User: Which surface of this bacterial HEPN domain-containing protein does the 93-residue minibinder cover?

Target: MNNFSKTVEEIILKDSHYKQAAYYFVLAALEYAQKKVEKYHHITGQELLEGIKEYALNEFGPTVYDVFKYWGINSSEDFGNIVFNMVDCGLMGKTEEDSLEDFKGGYDFKKVFVDEYKMKIEG

Starting binder: LYPPPSAFFSEEETIKMLLSLAKKLKKGFSEDILRELAFKSQSFVMEFGSEEEKKEMEKAIDRLDENQKSMKVKKEFIDFAEKLLEKHLKELQ

Predicted complex (target, then binder):
């Protein structure tokens, strides 16, 4: 029915900040986060951001920071933009409580994906 | 936030998949399968359910969250979801 790749291409025509791979990644991270939360309600943007942290480290290890930069993602707000680009075209559903504000003030990418990663493998 | 069923499957395909999950749970309980049923049936109702069904689903999920150790509440949810999905399947015929 829906061609995910074709729909993402249409999104990128309207907003060229993010690579196609970033959209696939966010959907995969959403599914990961759903399995990790200890609740039955749909997850929030904040819970997605936490799941993204874990999932990205699992998938890319020490290269997460560089991969995200290549994709156009420099802060947690960029993930909000990606999510809501998908909401606007029907690739993501939201509840009334979901908003872009959930993605502001998230964790510091350099601290989490560079500094804390080094401490984990060195410590 | 949720991946909407219509992005990936028809309404009928979604119902049949979710009913399969409910059937598996009745043969042998699995917390992972229950979580999948809960997340995806919420998504189904958000996209295809009436306003009353959305309210009933929210109430049912509240009960699950408030009673995470109760097999009775979990079984009640499974029966609720199955009944809701069977209703929608019949309406498609």
């Amino acid at each position: 029915m829906n061609n995910f790749s074709k729909t993402v291409e249409e999104i990128i025509l309207k907003d060229s900040h993010y690579k196609q791979a970033a959209y696939y990644f966010v959907l995969a991270a959403l599914e990961y986060a759903q399995k990790k939360v200890e609740k039955y309600h749909h997850i929030t943007g904040q819970e997605l951001l936490e799941g993204i942290k874990e999932y990205a480290l699992n998938e890319f290890g020490p290269t997460v920071y560089d991969v995200f930069k290549y994709w156009g993602i420099n802060s947690s707000e960029d993930f909000g933009n990606i999510v809501f680009n998908m909401v606007d075209c029907g690739l993501m559903g939201k509840t009334e409580e979901d908003s872009l504000e959930d993605f502001k003030g998230g964790y510091d990418f350099k601290k989490v994906f560079v500094d804390e990663y080094k401490m984990k493998i060195e410590g | 936030l949720y991946p909407p069923p219509s992005a990936f499957f028809s309404e009928e395909e979604t119902i049949k998949m979710l009913l399969s999950l409910a059937k598996k749970l009745k043969k042998g309980f699995s917390e992972d399968i229950l979580r999948e049923l809960a997340f995806k049936s919420q998504s189904f109702v958000m996209e295809f359910g009436s306003e009353e069904e959305k309210k009933e689903m929210e109430k049912a999920i509240d009960r699950l969250d408030e009673n995470q150790k109760s097999m009775k509440v979990k079984k009640e949810f499974i029966d609720f979801a199955e009944k809701l999905l069977e209703k929608h399947l019949k309406e498609l015929q």

Model: Mainly two loops. The binder's second and third helices surround the target loop carrying Tyr40, His41 and His42, while its N-terminal tail lies along target Leu91 to Lys94 and reaches the helix bearing Leu27 and Leu30. All structures and binding effects here are computed, not measured.

User: The first round puts methionine in place of binder Ala38, which rests against target Tyr40. Is predicted binding preserved, improved or reduced?

Model: Greatly reduced, so the starting binder remains the reference, our best design so far. Methionine still meets Tyr40, but neighbouring binder Phe39 loses contact with target Tyr40 and His41, suggesting that the extra bulk crowds the loop.

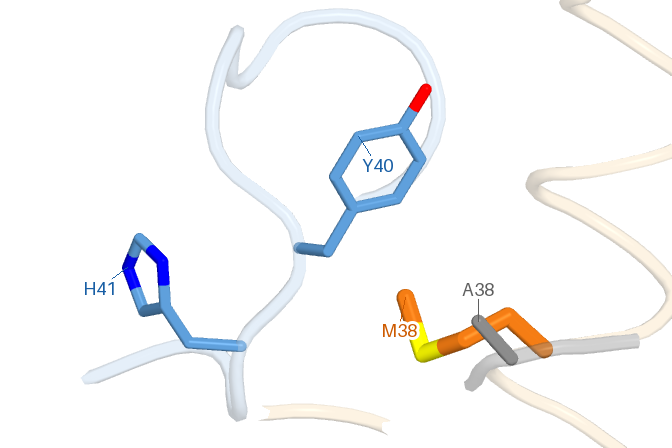
Methionine in place of Ala38 near target Tyr40 and His41, with the old side chain gray, the new one orange and the target blue. Dashes in these pictures mark polar contacts in a single prediction; a bond that most other predictions lack is treated as absent in the text.

User: Binder Leu34 also touches target Tyr40. Is the binder improved by methionine in its place?

Model: It appears not; predicted binding hardly changes, and the reference stands. Methionine only grazes the ring, so lighter contact seems tolerable here.

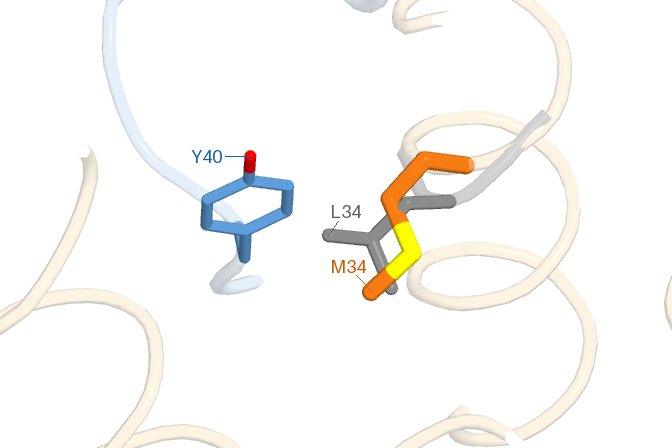
Methionine in place of Leu34, beside target Tyr40.

User: Binder Tyr2 lies against target His42, Gly93 and Lys94, pairing backbones with Gly93. With arginine in its place, does the variant retain less affinity than the reference?

Model: Yes, far less is predicted. Arginine finds no lasting contact, and binder Pro4, Arg35 and Ser43 also lose interactions. The aromatic ring probably anchors the tail.

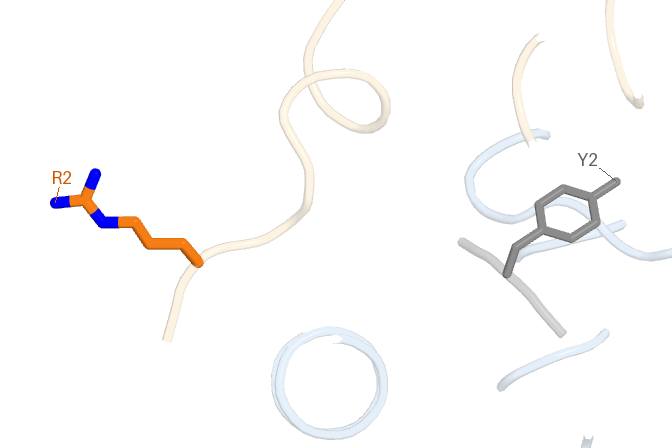
Arginine in place of Tyr2, with the old binder overlaid on the new pose and no target residue near enough to draw.

User: Binder Arg35 touches target Tyr40 and hydrogen-bonds to the backbone of Gln34, Val37 and Lys39. With phenylalanine in its place, would the complex be more or less stable?

Model: Less stable, as modelled. The ring lies against target Glu38, Lys39 and Tyr40 but cannot donate hydrogen bonds, which may account for the loss in this reference.

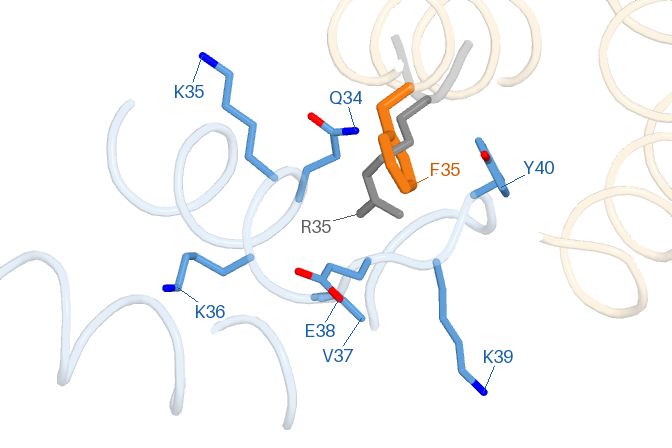
Phenylalanine in place of Arg35, along target Gln34 to Tyr40.

User: And with methionine in place of that same backbone-binding Arg35, is binding preserved, improved or reduced?

Model: Predicted binding is reduced, so arginine stays. Methionine keeps only the contact with target Tyr40, and its flexibility apparently doesn't make up for the missing bonds.

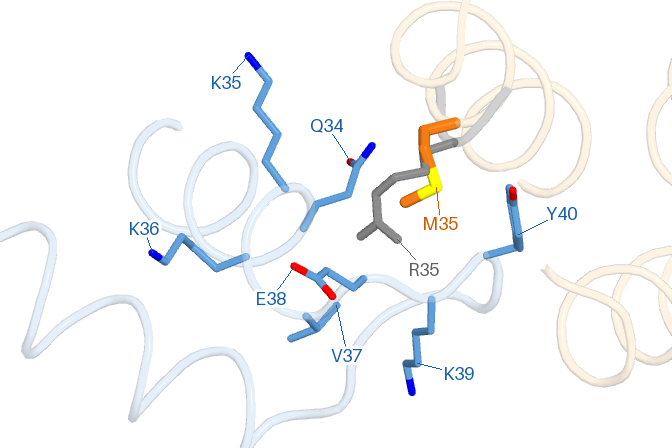
Methionine in place of Arg35, along target Gln34 to Tyr40.

User: Binder Pro3 touches target Leu30. Does isoleucine in place of Pro3 improve the binder?

Model: It appears so: predicted binding strengthens, and this becomes the reference. Isoleucine reaches target Leu27 and Glu31 as well as Leu30, while binder Pro4 gains contact with target Gly93. The larger hydrophobic side chain probably covers the leucines better.

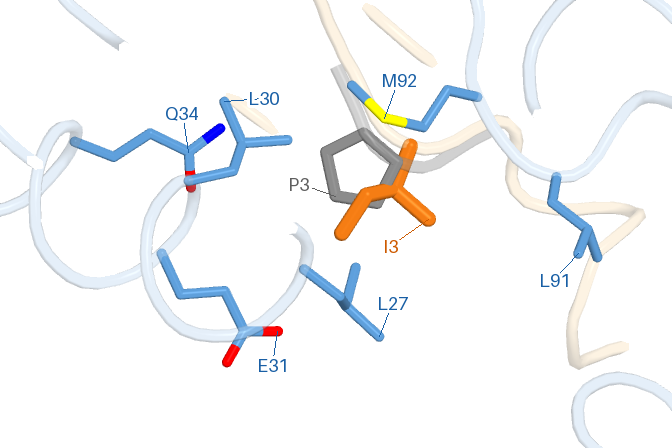
Isoleucine in place of Pro3, near target Leu27, Leu30 and Glu31.

User: This round combines leucine in place of binder Phe39 with glutamine in place of Asp65. Phe39 touches target Gln34, Tyr40 and His41, its backbone bonding to His42. Asp65 lies against target Lys39 to His41, hydrogen-bonding to His41 and the Tyr40 backbone. Does the variant retain less affinity?

Model: Yes, it is predicted to retain less. Leucine trades packing against target Tyr40 and His41 for His42, and glutamine loses the Lys39 contact and His41 bond. Binder Arg35 also gives up its bonds to the target backbone. Either mutation could be responsible.

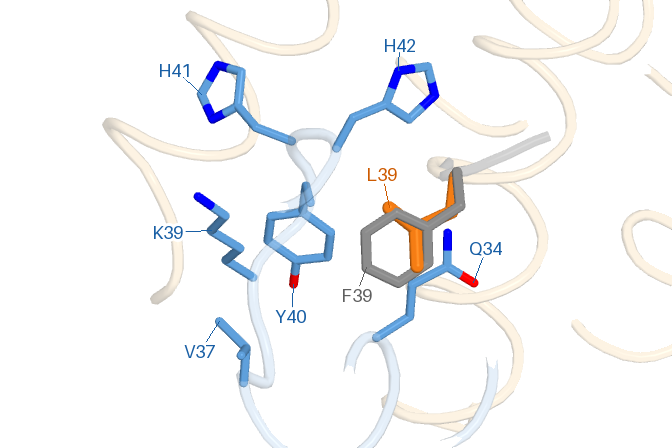
Leucine in place of Phe39, near target Gln34 and Tyr40 to His42.

User: Starting from those same loop contacts, would leucine in place of Phe39 with glutamate in place of Asp65 make the complex more or less stable?

Model: Less stable in the prediction, so neither pair is kept. The contacts shift as in the previous round. Keeping the negative charge doesn't rescue the pair, so the shared leucine or the longer side chain at 65 may be at fault.

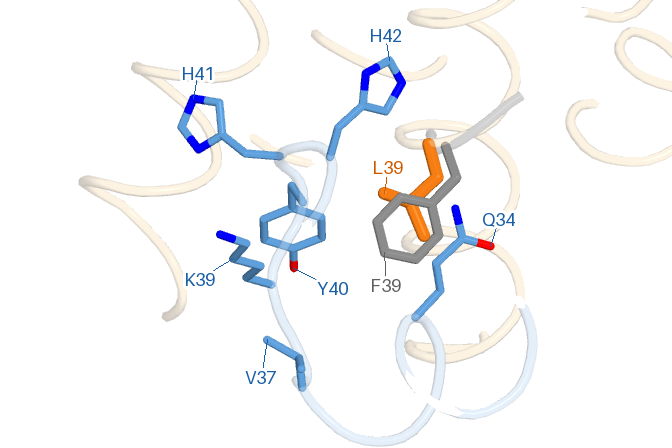
Leucine in place of Phe39 in the glutamate variant, near target Gln34 and Tyr40 to His42.

User: Binder Gln42 hydrogen-bonds to the backbone of target Tyr40 and sits against His41 and His42. Is binding preserved, improved or reduced with arginine in its place?

Model: Sharply reduced, by prediction. Arginine bonds to target His42 but lets go of the Tyr40 backbone, and binder Arg35 and Phe39 lose interactions too. A long, charged side chain seems to fit poorly here.

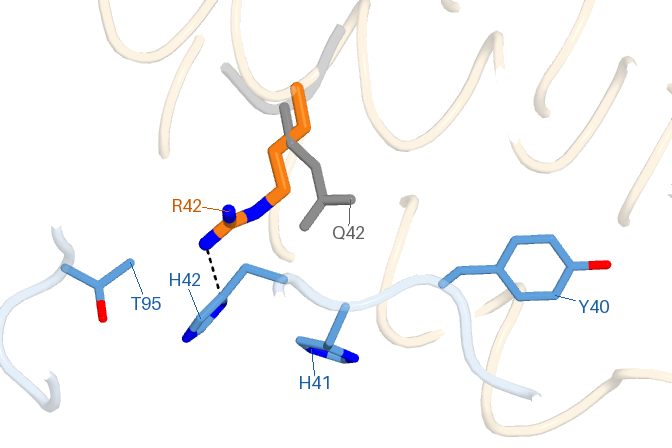
Arginine in place of Gln42, near target Tyr40, His41 and His42.

User: Binder Pro4 rests on target Leu91, Met92 and Gly93. Is the binder improved by histidine in its place?

Model: It appears so; modelled binding improves, making this the reference. Histidine keeps those contacts, hydrogen-bonds to the backbone of target Gly90 and pairs backbones with Leu91. The backbones of binder Ser6 and Ala7 also bond to target Asn3 and Phe4. Histidine offers hydrogen-bond donors that proline lacks, which probably helps seat the tail.

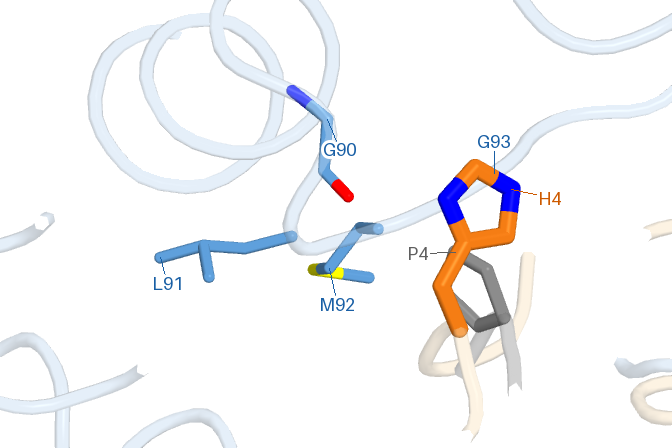
Histidine in place of Pro4, along target Gly90 to Gly93.

User: Next come phenylalanine in place of binder Leu34, which touches target Tyr40, and aspartate in place of binder Glu53, which has no lasting target contact. Does this variant retain less affinity?

Model: No, it is predicted to hold more, and both mutations enter the reference. Phenylalanine meets target Tyr40, which gains a hydrogen bond from binder Lys74, although binder Ala38 and Phe39 lose some packing. Asp53 stays off the interface. Aromatic packing is a plausible cause, but neither mutation is tested alone.

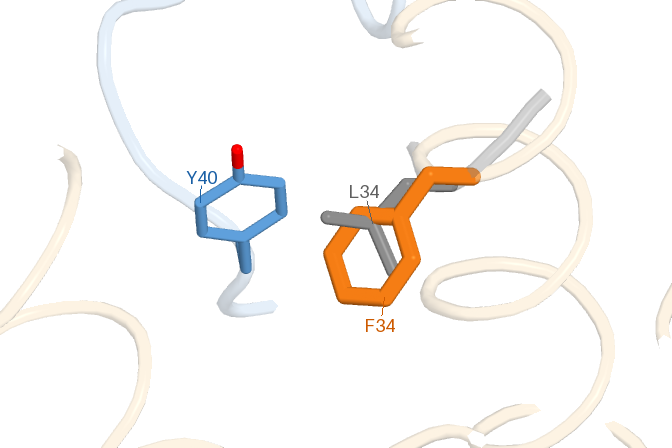
Phenylalanine in place of Leu34, beside target Tyr40.

User: Binder Gln42 now bonds to the target's Tyr40 backbone and touches His42, while binder Ile61 touches target Tyr40 and His41. Would lysine in place of Gln42 and methionine in place of Ile61 make the complex more or less stable?

Model: Much less stable, as computed. Lysine loses the backbone bond and scarcely reaches target His42, while methionine keeps only Tyr40. This echoes arginine at binder position 42, though methionine may share the blame.

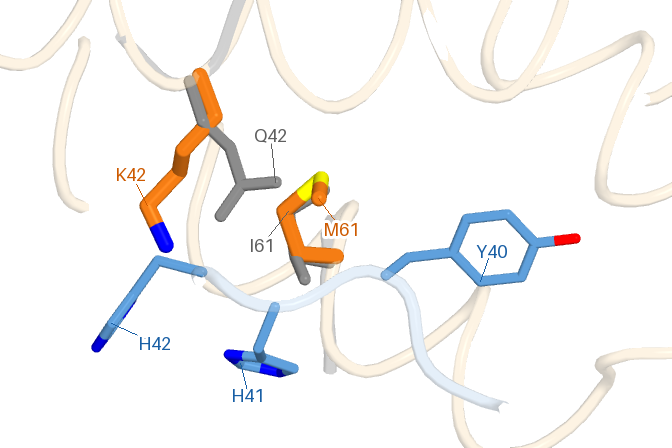
Lysine in place of Gln42 and methionine in place of Ile61, around target Tyr40 to His42.

User: Binder Arg35 still holds the backbone of target Gln34, Val37 and Lys39 and touches Tyr40. Is binding preserved, improved or reduced with isoleucine in its place?

Model: Preserved, according to the prediction, and the reference stands. Isoleucine touches only target Lys35, and binder Lys74 loses its bond to target Tyr40. The contacts don't explain this tolerance. The reference has changed since phenylalanine and methionine were tried, and arginine's bonds seem dispensable in this variant.

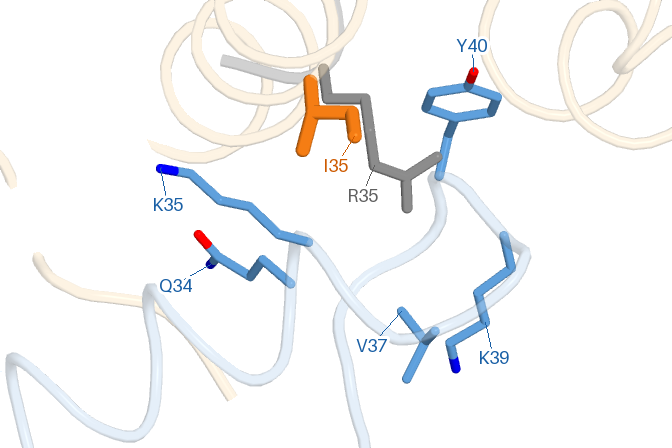
Isoleucine in place of Arg35, near target Gln34, Lys35 and Tyr40.

User: Binder Leu1 nestles against target Val83, Lys94, Asp98 and Phe103, while binder Asp65 bonds to target Tyr40 and His41. With glutamate in place of Leu1 and asparagine in place of Asp65, is less affinity retained?

Model: Yes, predicted affinity falls steeply. Glutamate gains a bond to the backbone of target Gly45, but brings negative charge into a largely hydrophobic site beside Asp98. Asparagine loses target His41, and binder Arg35, Gln42 and Ile61 shed loop interactions. Repulsion plausibly contributes, though the two effects can't be separated.

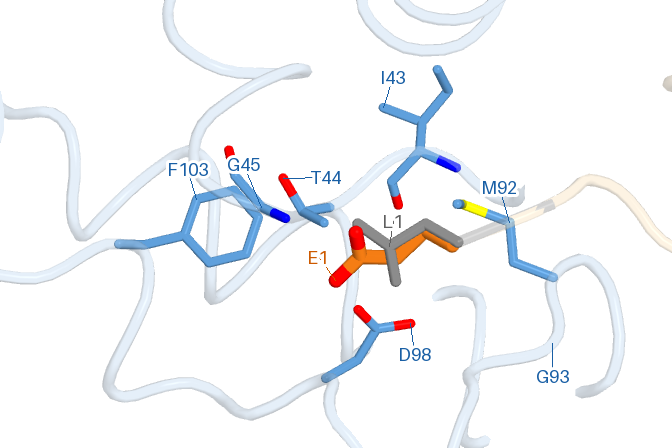
Glutamate in place of Leu1, near target Ile43, Gly45, Asp98 and Phe103.

User: Besides bonding to target Tyr40 and His41, binder Asp65 touches target Lys39. Would tyrosine in place of Asp65 alone make the complex more or less stable?

Model: About equally stable in the model, so aspartate stays. Tyrosine lies against target Lys39 and His41 without aspartate's hydrogen bonds, and binder Gln68 and Lys74 lose theirs too. The broad ring may compensate.

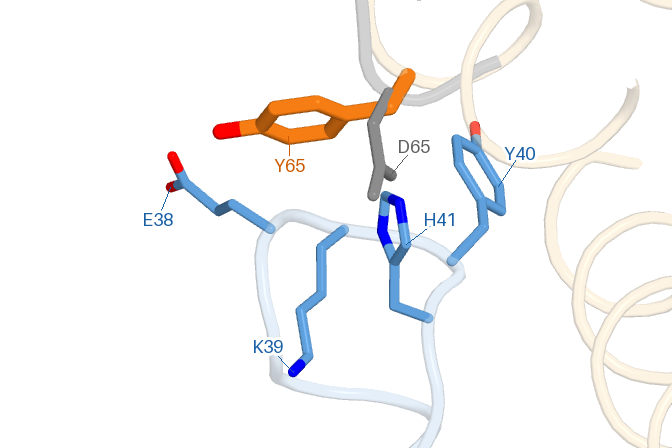
Tyrosine in place of Asp65, beside target Glu38 to His41.

User: Binder Phe8 contacts target Asn2, Phe4 and Leu27. Is the binder improved by valine in its place?

Model: It appears not; predicted binding worsens. Valine makes no consistent contact and is probably too short to reach this patch.

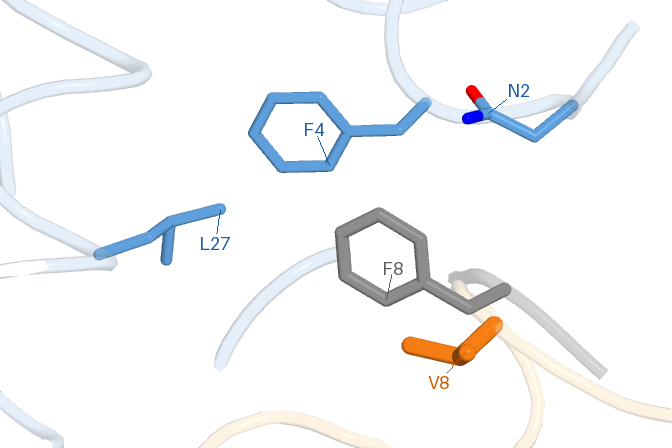
Valine in place of Phe8, near target Asn2, Phe4 and Leu27.

User: Which design is best overall?

Model: The one with isoleucine in place of Pro3, histidine in place of Pro4, phenylalanine in place of Leu34 and aspartate in place of Glu53. It is predicted to bind far better than the start, with a confidently modelled interface.

Final binder: LYIHPSAFFSEEETIKMLLSLAKKLKKGFSEDIFRELAFKSQSFVMEFGSEEDKKEMEKAIDRLDENQKSMKVKKEFIDFAEKLLEKHLKELQ

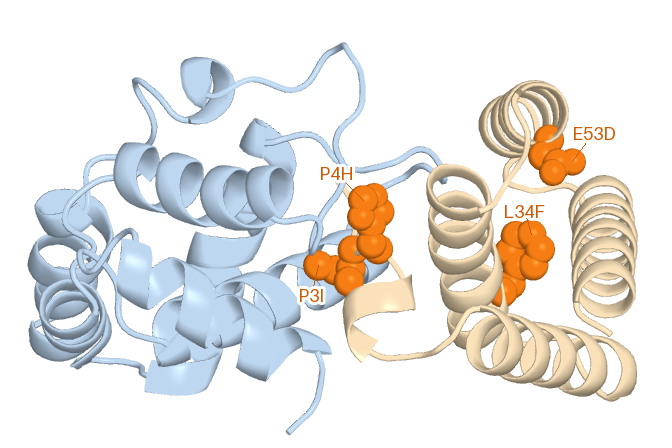
The final complex, with the target pale blue, the binder pale orange and the mutated side chains as orange spheres.

User: What does this target want from a binder?

Model: The predictions favor a closely fitted binder tail: tyrosine at 2, hydrophobic isoleucine at 3, hydrogen-bonding histidine at 4 and a large ring at 8. Leucine seems to suit position 1, although glutamate is tried there only in a pair.

Around target Tyr40 to His42, they favor a small residue at binder position 38 and glutamine at 42, with phenylalanines at 34 and 39 supported only by paired mutations. Position 35 accepts arginine or, in the later reference, isoleucine, and 65 accepts aspartate or tyrosine. They argue against arginine at 2, a short side chain at 8, phenylalanine or methionine at 35, bulk at 38, long positive side chains at 42 and, tentatively, negative charge beside target Asp98.